Mutating a minibinder against LicT

The target is the transcription antiterminator LicT from Dorea.

Target sequence: MHIVSAELGNGSNVDVNKITKLINAVLQIVRIHFKIEFNEKSISYERFLTHLKFFATRVFDNTIYQDSMQEIYKVLIEENEYAYSGVRKIVEYIEKQYSYKLTIDERLYLLIHIKRILDEQSE

Starting binder sequence: SRLEQQIELTRRKIRQNRRRRRAARRRLGALEAAGAPEGEIEKARDRVRYYSDLIEALQLHLGDLEAAQ

Predicted starting complex, target first:
């Protein structure tokens, strides 16, 4: 978390404590929903944390980018229903707690990272 | 095949987001050169990071698809 804290404190008006709380809630949703423990030494986990950090800043800044990957998203949710079930839990939590509607592209990169973490658990 | 179609689509989206990232990088450079307010510069940096994150996720997905061939 200290890498996240250092980067988030630079030039941002967003409270680092709120960022950290959001990230930890998402990680907890993944751990509980899938009944896993993260391999915190893995590249996949580090990439997931990095994406969550920047995702969290967008939630608190209400910065929304144009969706571009609906085609890939539609295929991936059909082919990865188990991983998608976790993405839905995250979407629901964020929408209820922060009044932030994740874009398709944000849901897609969550799905890809979660899928990769889960695949590594099965190896 | 379906797998080959997914590979092609993923590569196309990587190219599209690389183009968008280049445009975001140019805008960031222009704002920096103009001495724009720090908040505007930081928003422009966040846009570059957004596309970089998407490209990285797509590259991971592409690697998985290629391994399945």
């Amino acid at each position: 978390m200290h890498i996240v804290s250092a980067e988030l404190g630079n030039g941002s008006n967003v409270d680092v404590n709120k960022i950290t709380k959001l990230i930890n809630a998402v990680l907890q949703i993944v751990r509980i929903h899938f009944k896993i423990e993260f391999n915190e030494k893995s590249i996949s986990y580090e990439r997931f944390l990095t994406h969550l950090k920047f995702f969290a800043t967008r939630v608190f800044d209400n910065t929304i980018y144009q969706d571009s990957m609906q085609e890939i998203y539609k295929v991936l949710i059909e082919e990865n229903e188990y991983a998608y079930s976790g993405v839905r839990k995250i979407v629901e939590y964020i929408e209820k707690q922060y009044s932030y509607k994740l874009t398709i592209d944000e849901r897609l990169y969550l799905l890809i990272h979660i899928k990769r973490i889960l695949d590594e658990q099965s190896e | 095949s379906r797998l080959e179609q997914q590979i092609e689509l993923t590569r196309r989206k990587i190219r599209q987001n690389r183009r968008r990232r280049r445009a975001a990088r140019r805008r960031l450079g222009a704002l920096e050169a103009a001495g724009a307010p720090e908040g505007e510069i930081e928003k422009a940096r966040d846009r570059v990071r957004y596309y970089s994150d998407l490209i990285e996720a797509l590259q991971l997905h592409l690697g998985d698809l290629e391994a399945a061939q």

All structures and binding effects described here are predicted by computation rather than measured in a laboratory.

Round 1. Problem: What happens to affinity for the target when D53Q is introduced into the starting binder, our first reference? Solution: Predicted affinity rises sharply. On binder helix 2, D53 hydrogen-bonds to target H51. Glutamine still rests against H51 but hydrogen-bonds to target R58 instead, which suggests that a longer, neutral side chain fits better here. The D53Q design becomes the reference.

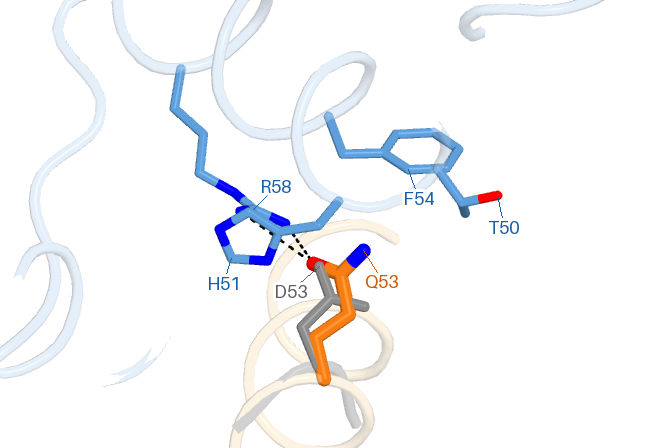
D53Q is shown with the old side chain in gray, the new one in orange, and target T50, H51, F54 and R58 in blue. These views use one predicted model apiece and draw its polar contacts as dashes; the description keeps to bonds found in a majority of the models.

Round 2. Problem: Could R2I+T10I cost the binder some of its grip on the target? Solution: Yes, the modelled grip loosens. Both mutations lie on helix 1. I10 sits against target I72, which T10 only grazes, but I2 gives up the salt bridges from R2 to target E78 and E79. The lost charge pairing may outweigh the added packing, though neither mutation is tested alone.

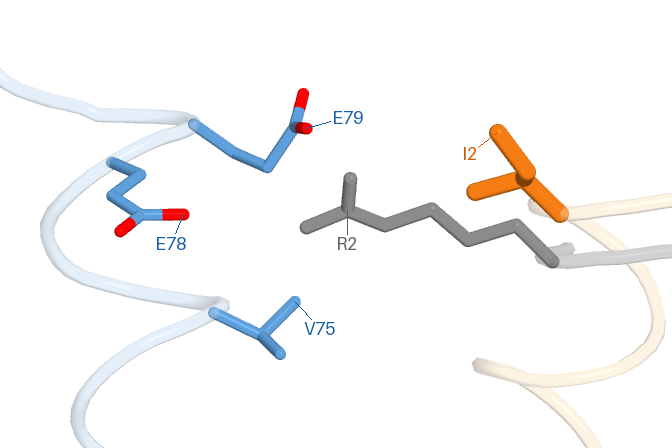
R2I is shown with target V75, E78 and E79.

Round 3. Problem: Does N17A+R49F cost us anything in binding? Solution: Yes, much of the predicted binding is lost. On helix 1, A17 drops a faint contact with target S68 and M69. On helix 2, F49 leans on target F54 as R49 does and removes a positive charge near target R58. However, binder D46 loses its bonds to target R58 and Y65 and lies near the like-charged target D61, a plausible source of the damage.

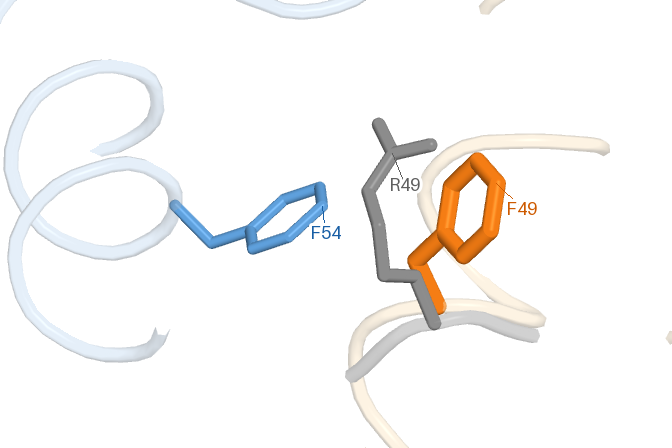
R49F is shown beside target F54.

Round 4. Problem: Is binding to the target worse or better with Y50F? Solution: Far worse, the prediction says. Either ring at this helix 2 position lies against target R58 and Y65, and helix 1 even gains contacts with target S68 and E71. The only chemical difference is the tyrosine hydroxyl, and these contacts do not explain why it matters.

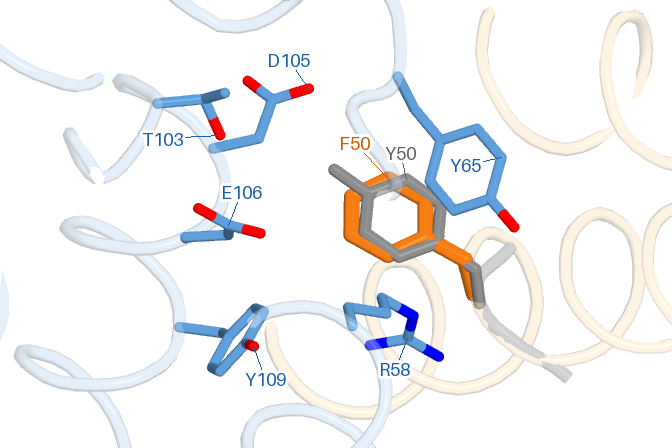
Y50F is shown among target R58, Y65, T103, D105, E106 and Y109.

Round 5. Problem: What happens to affinity when K43Y+D46W is introduced? Solution: Computed affinity falls steeply. In the reference, these helix 2 residues both meet target Y65: K43 brushes it, while D46 hydrogen-bonds to it and forms a salt bridge with target R58. The mutant cannot be placed reliably on the target, so its contacts are unknown. Losing the acid and adding two bulky rings could both contribute.

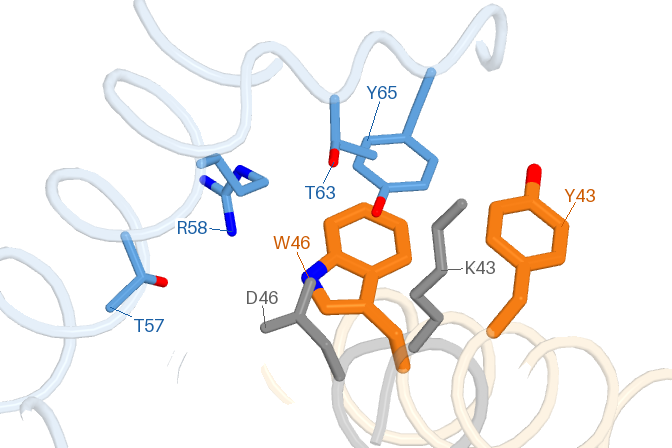
K43Y+D46W is shown with target T57, R58, T63 and Y65.

Round 6. Problem: Could N17A+R47H loosen the binder's grip? Solution: No, the predicted grip tightens. Binder H47 keeps the arginine's packing and backbone hydrogen bond with target Y65, and A17 only skims target M69. Elsewhere, binder T10 settles against target I72 and binder K13 pairs with target E71, while hydrogen bonds to target S68 and from binder Q53 to target R58 disappear. Neither mutation can take sole credit, but N17A is evidently tolerable here, which casts suspicion on R49F in round 3. Both mutations join the reference.

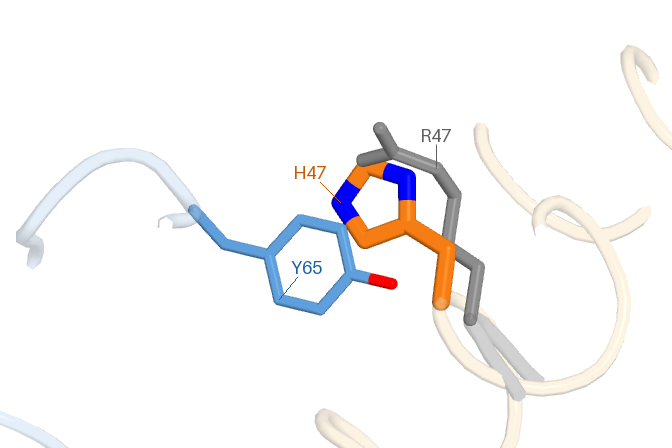
The binder's R47H is shown next to target Y65.

Round 7. Problem: Does E42K+Y50F cost us any binding? Solution: Yes, binding is predicted to drop. In this reference, binder Y50 hydrogen-bonds to target T103 and D105, which phenylalanine cannot do. Also on helix 2, K42 makes a glancing contact with target D61, where E42 has no steady partner. The salt bridge from binder D46 to target R58 is lost too, so missing polar contacts are the likely cost.

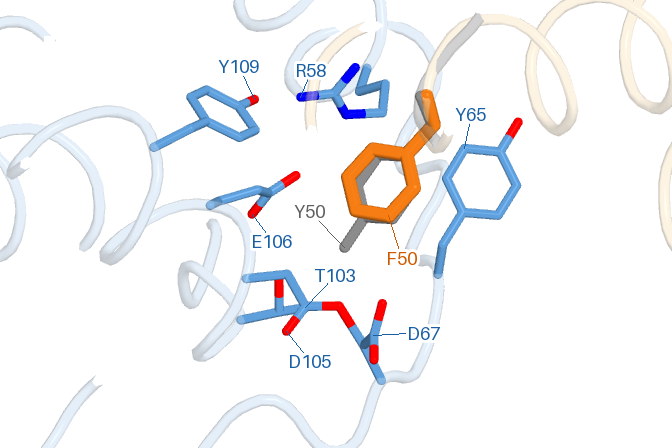
Y50F is shown with target R58, Y65, D67, T103, D105, E106 and Y109.

Round 8. Problem: Is binding worse or better with Y50F alone in the current reference? Solution: Far worse, as computed. F50 keeps the packing against target R58, Y65, D105 and E106 but lacks the hydrogen bonds to T103 and D105. This points to the hydroxyl as an anchor in a polar patch. The milder loss in round 7 hints that E42K partly compensates.

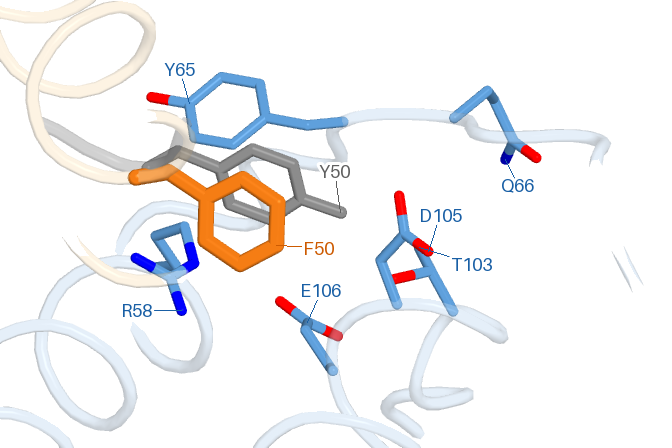
Y50F is shown with target R58, Y65, Q66, T103, D105 and E106.

Round 9. Problem: What happens to affinity when Q53D restores the original aspartate? Solution: Predicted affinity falls. D53 regains its hydrogen bond to target H51 but lacks the glutamine's contact with target F54, and binder L58 leaves target M69. Q53 has no hydrogen bond to target R58 in this reference, so that bond cannot be its whole advantage. Length or neutrality may matter more.

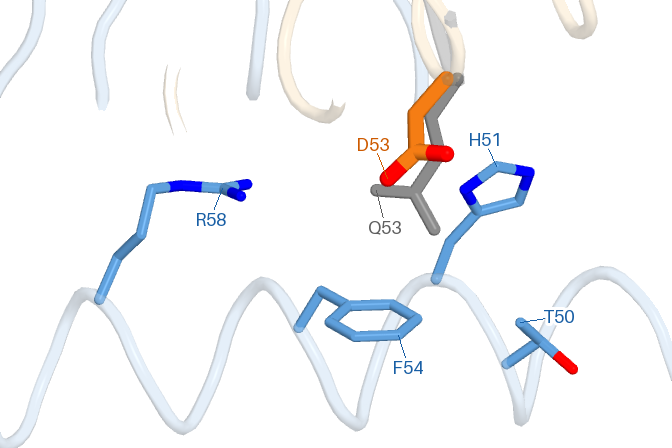
Q53D is shown among target T50, H51, F54 and R58.

Round 10. Problem: Could Q6L cost the binder some grip? Solution: No, the modelled grip stays about as before. On helix 1, Q6 rests on target V75, whereas leucine only grazes it, so this contact seems to count for little. The reference keeps Q6.

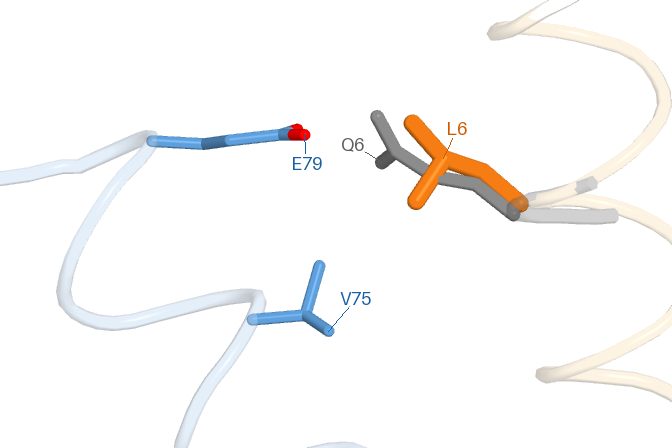
Q6L is shown near target V75 and E79.

Round 11. Problem: Does D46L+Y50M cost us anything in binding? Solution: Yes, the predicted loss is large. L46 touches target T57 in place of the aspartate's bonds to target R58 and Y65. M50 still lies against those two residues but no longer reaches target T103, D105 or E106. Binder R12 and K13 also lose their salt bridges to target E71. Nonpolar contact appears a poor substitute for this polar network.

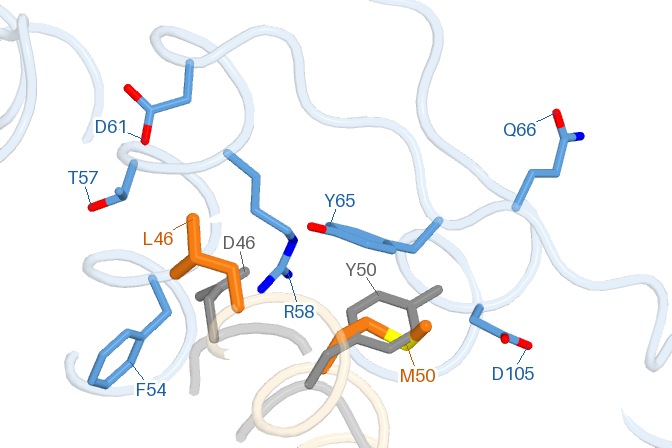
D46L+Y50M is shown with target F54, T57, R58, D61, Y65, Q66 and D105.

Round 12. Problem: Is binding worse or better with L54H+H61L? Solution: Much worse, by prediction. On helix 2, L54 contacts target M69 and D105, whereas H54 lies against target Y109 and hydrogen-bonds to it. L61 keeps the histidine's partners, target L76 and I112. Helix 1 trades some contacts with target E71 and I72 for hydrogen bonds to S68 and E79. A polar ring may suit position 54 poorly, but the two mutations are not separated.

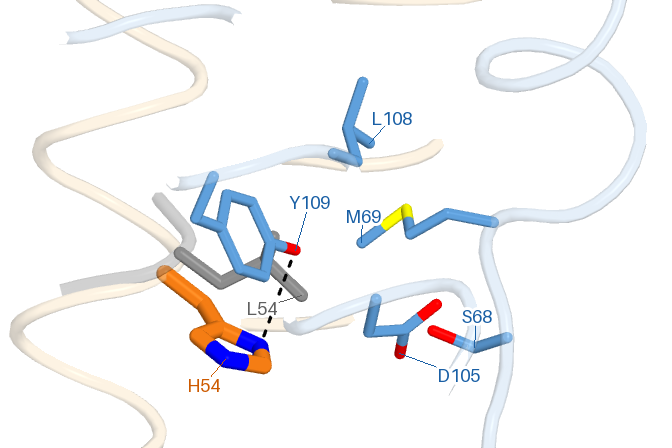
L54H is shown among target S68, M69, D105, L108 and Y109.

Round 13. Problem: What happens to affinity with A57Y+L58G? Solution: Expected affinity falls a long way. On helix 2 of the reference, A57 nestles against target Y109 and I112, and L58 meets target M69. No trustworthy bound arrangement emerges for the mutant. Tyrosine may be too large for the alanine's space, while glycine removes a nonpolar side chain and tends to destabilize helices.

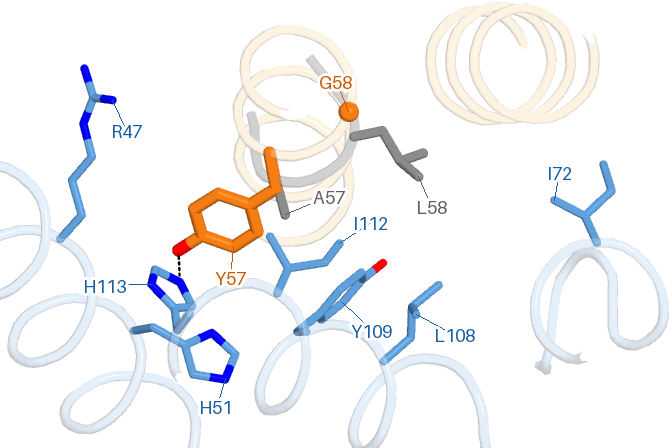
A57Y+L58G is shown with target R47, H51, I72, L108, Y109, I112 and H113.

Round 14. Problem: Could D46F cost the binder some of its grip? Solution: Yes, the computed grip loosens greatly. F46 finds packing against target L8, F54 and T57 but forfeits the salt bridge to target R58 and the hydrogen bond to target Y65. This single mutation supports what rounds 5 and 11 suggest: the acid's polar bonds are worth more here than extra nonpolar surface.

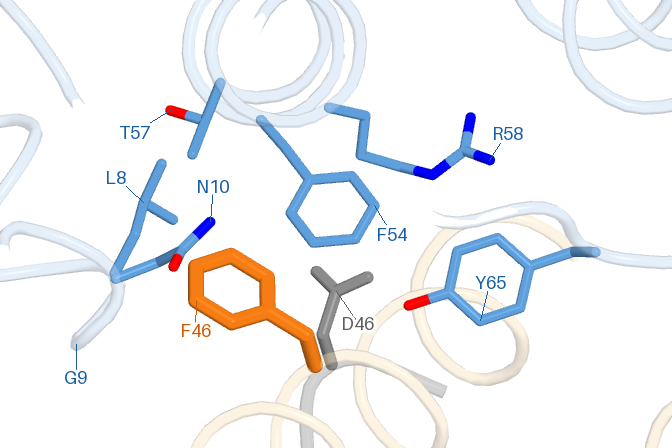
D46F is shown with target L8, F54, T57, R58 and Y65 among its neighbours.

Round 15. Problem: Does L9T+L60H cost us any binding? Solution: Yes, a great deal is predicted to be lost. In the reference, L9 on helix 1 lies against target E71 and I72, and L60 on helix 2 against target R47 and R116. The mutant's placement is too uncertain to give contacts. Both leucines may cover nonpolar surface, including the carbon stems of charged side chains, better than their polar replacements do.

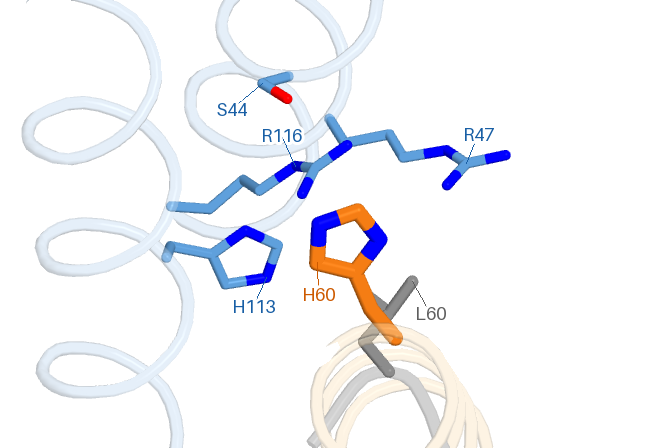
L60H is shown with target S44, R47, H113 and R116.

Round 16. Problem: Is binding worse or better with K13Y+H47R? Solution: Worse, as modelled. On helix 1, Y13 keeps the lysine's packing against target M69, E71 and I72 but loses the salt bridge to E71. Binder Q16 also loses its hydrogen bond to the backbone of target S68. Binder R47 meets target Y65 just as H47 does. Bulk at position 13 or the reversal at 47 could be responsible.

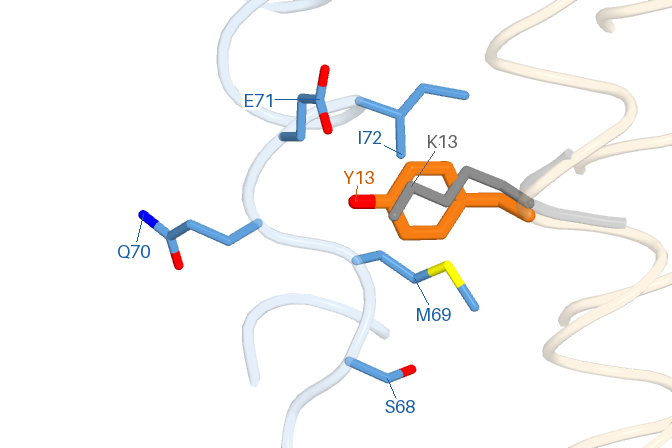
K13Y is shown beside target S68, M69, Q70, E71 and I72.

Round 17. Problem: What happens to affinity when Q6L+K13S is introduced? Solution: Predicted affinity rises. L6 rests on target E79 rather than V75, and S13 touches only target I72, so the lysine's salt bridge appears dispensable. Binder L9, Q16 and L54 gain contacts with target V75, M69 and L108 respectively, while binder L58 loses its hold on M69. Since Q6L alone changes little in round 10, the gain probably comes from K13S, by itself or together with L6. A smaller side chain may let its neighbours settle closer. Both mutations join the reference.

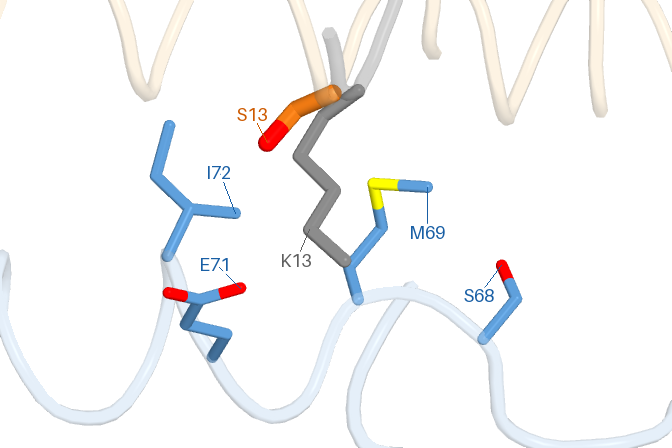
K13S is shown beside target S68, M69, E71 and I72.

Round 18. Problem: Could E42Q+L58W weaken the binder's grip? Solution: Yes, the predicted grip loosens. Binder position 42 has no steady partner before or after. W58 presses against target I72, L76, L108 and I112, in a region that L58 only brushes. Yet binder T10 and S13 lose target I72, and binder L9 loses target V75. Despite new contacts from binder L6 and R20, the large ring may displace part of helix 1.

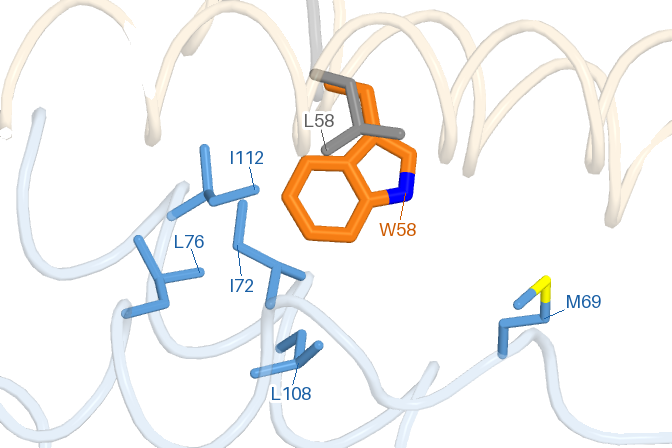
L58W is shown among target M69, I72, L76, L108 and I112.

Round 19. Problem: Does E42L+E56F cost us anything in binding? Solution: No appreciable cost; predicted binding holds. L42 just skims target G11. On helix 2, F56 replaces the glutamate's salt bridge to target R47 with packing against the same arginine, while binder L60 loses contact with it. The exchange seems roughly even, and the reference is unchanged.

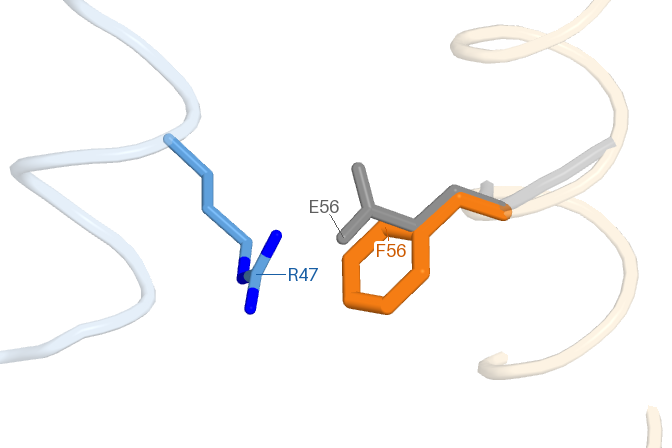
E56F is shown next to target R47.

The best design overall comes from round 17. It carries Q6L+K13S+N17A+R47H+D53Q and is predicted to bind far better than the starting binder, with a confidently modelled interface.

Final binder sequence: SRLEQLIELTRRSIRQARRRRRAARRRLGALEAAGAPEGEIEKARDHVRYYSQLIEALQLHLGDLEAAQ

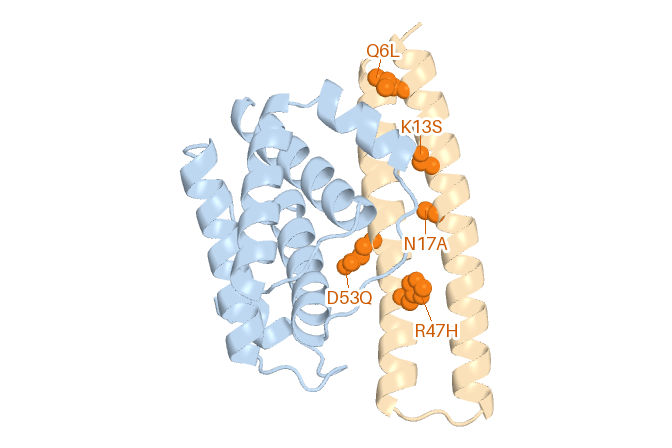
The whole final complex is shown with the target in pale blue, the binder in pale orange, and side chains that differ from the start as orange spheres.

What does this target want from a binder? The predictions most clearly favor three polar residues on helix 2, each tested by single mutation. These are aspartate at 46 to bond with target R58 and Y65, tyrosine at 50 with its hydroxyl near target T103 and D105, and glutamine rather than aspartate at 53 beside target H51. Paired mutations give weaker support for histidine at 47 against target Y65, leucine at 54 against target M69 and L108, a small residue at 57 against target Y109 and I112, and leucine at 60 between target R47 and R116. Binder D64 pairs with target K115 and R116 but is untested.

On helix 1, the predictions favor a close fit along target E71, I72 and V75, with leucine at 9 and a small serine at 13 alongside leucine at 6, plus arginine at 2 facing target E79. These preferences also rest on paired mutations. Binder positions 42 and 56 appear tolerant. The predictions argue against swapping the polar residues at 46 and 50 for nonpolar ones and, less certainly, against large rings at 13, 49, 57 or 58, even where a ring makes more contacts of its own.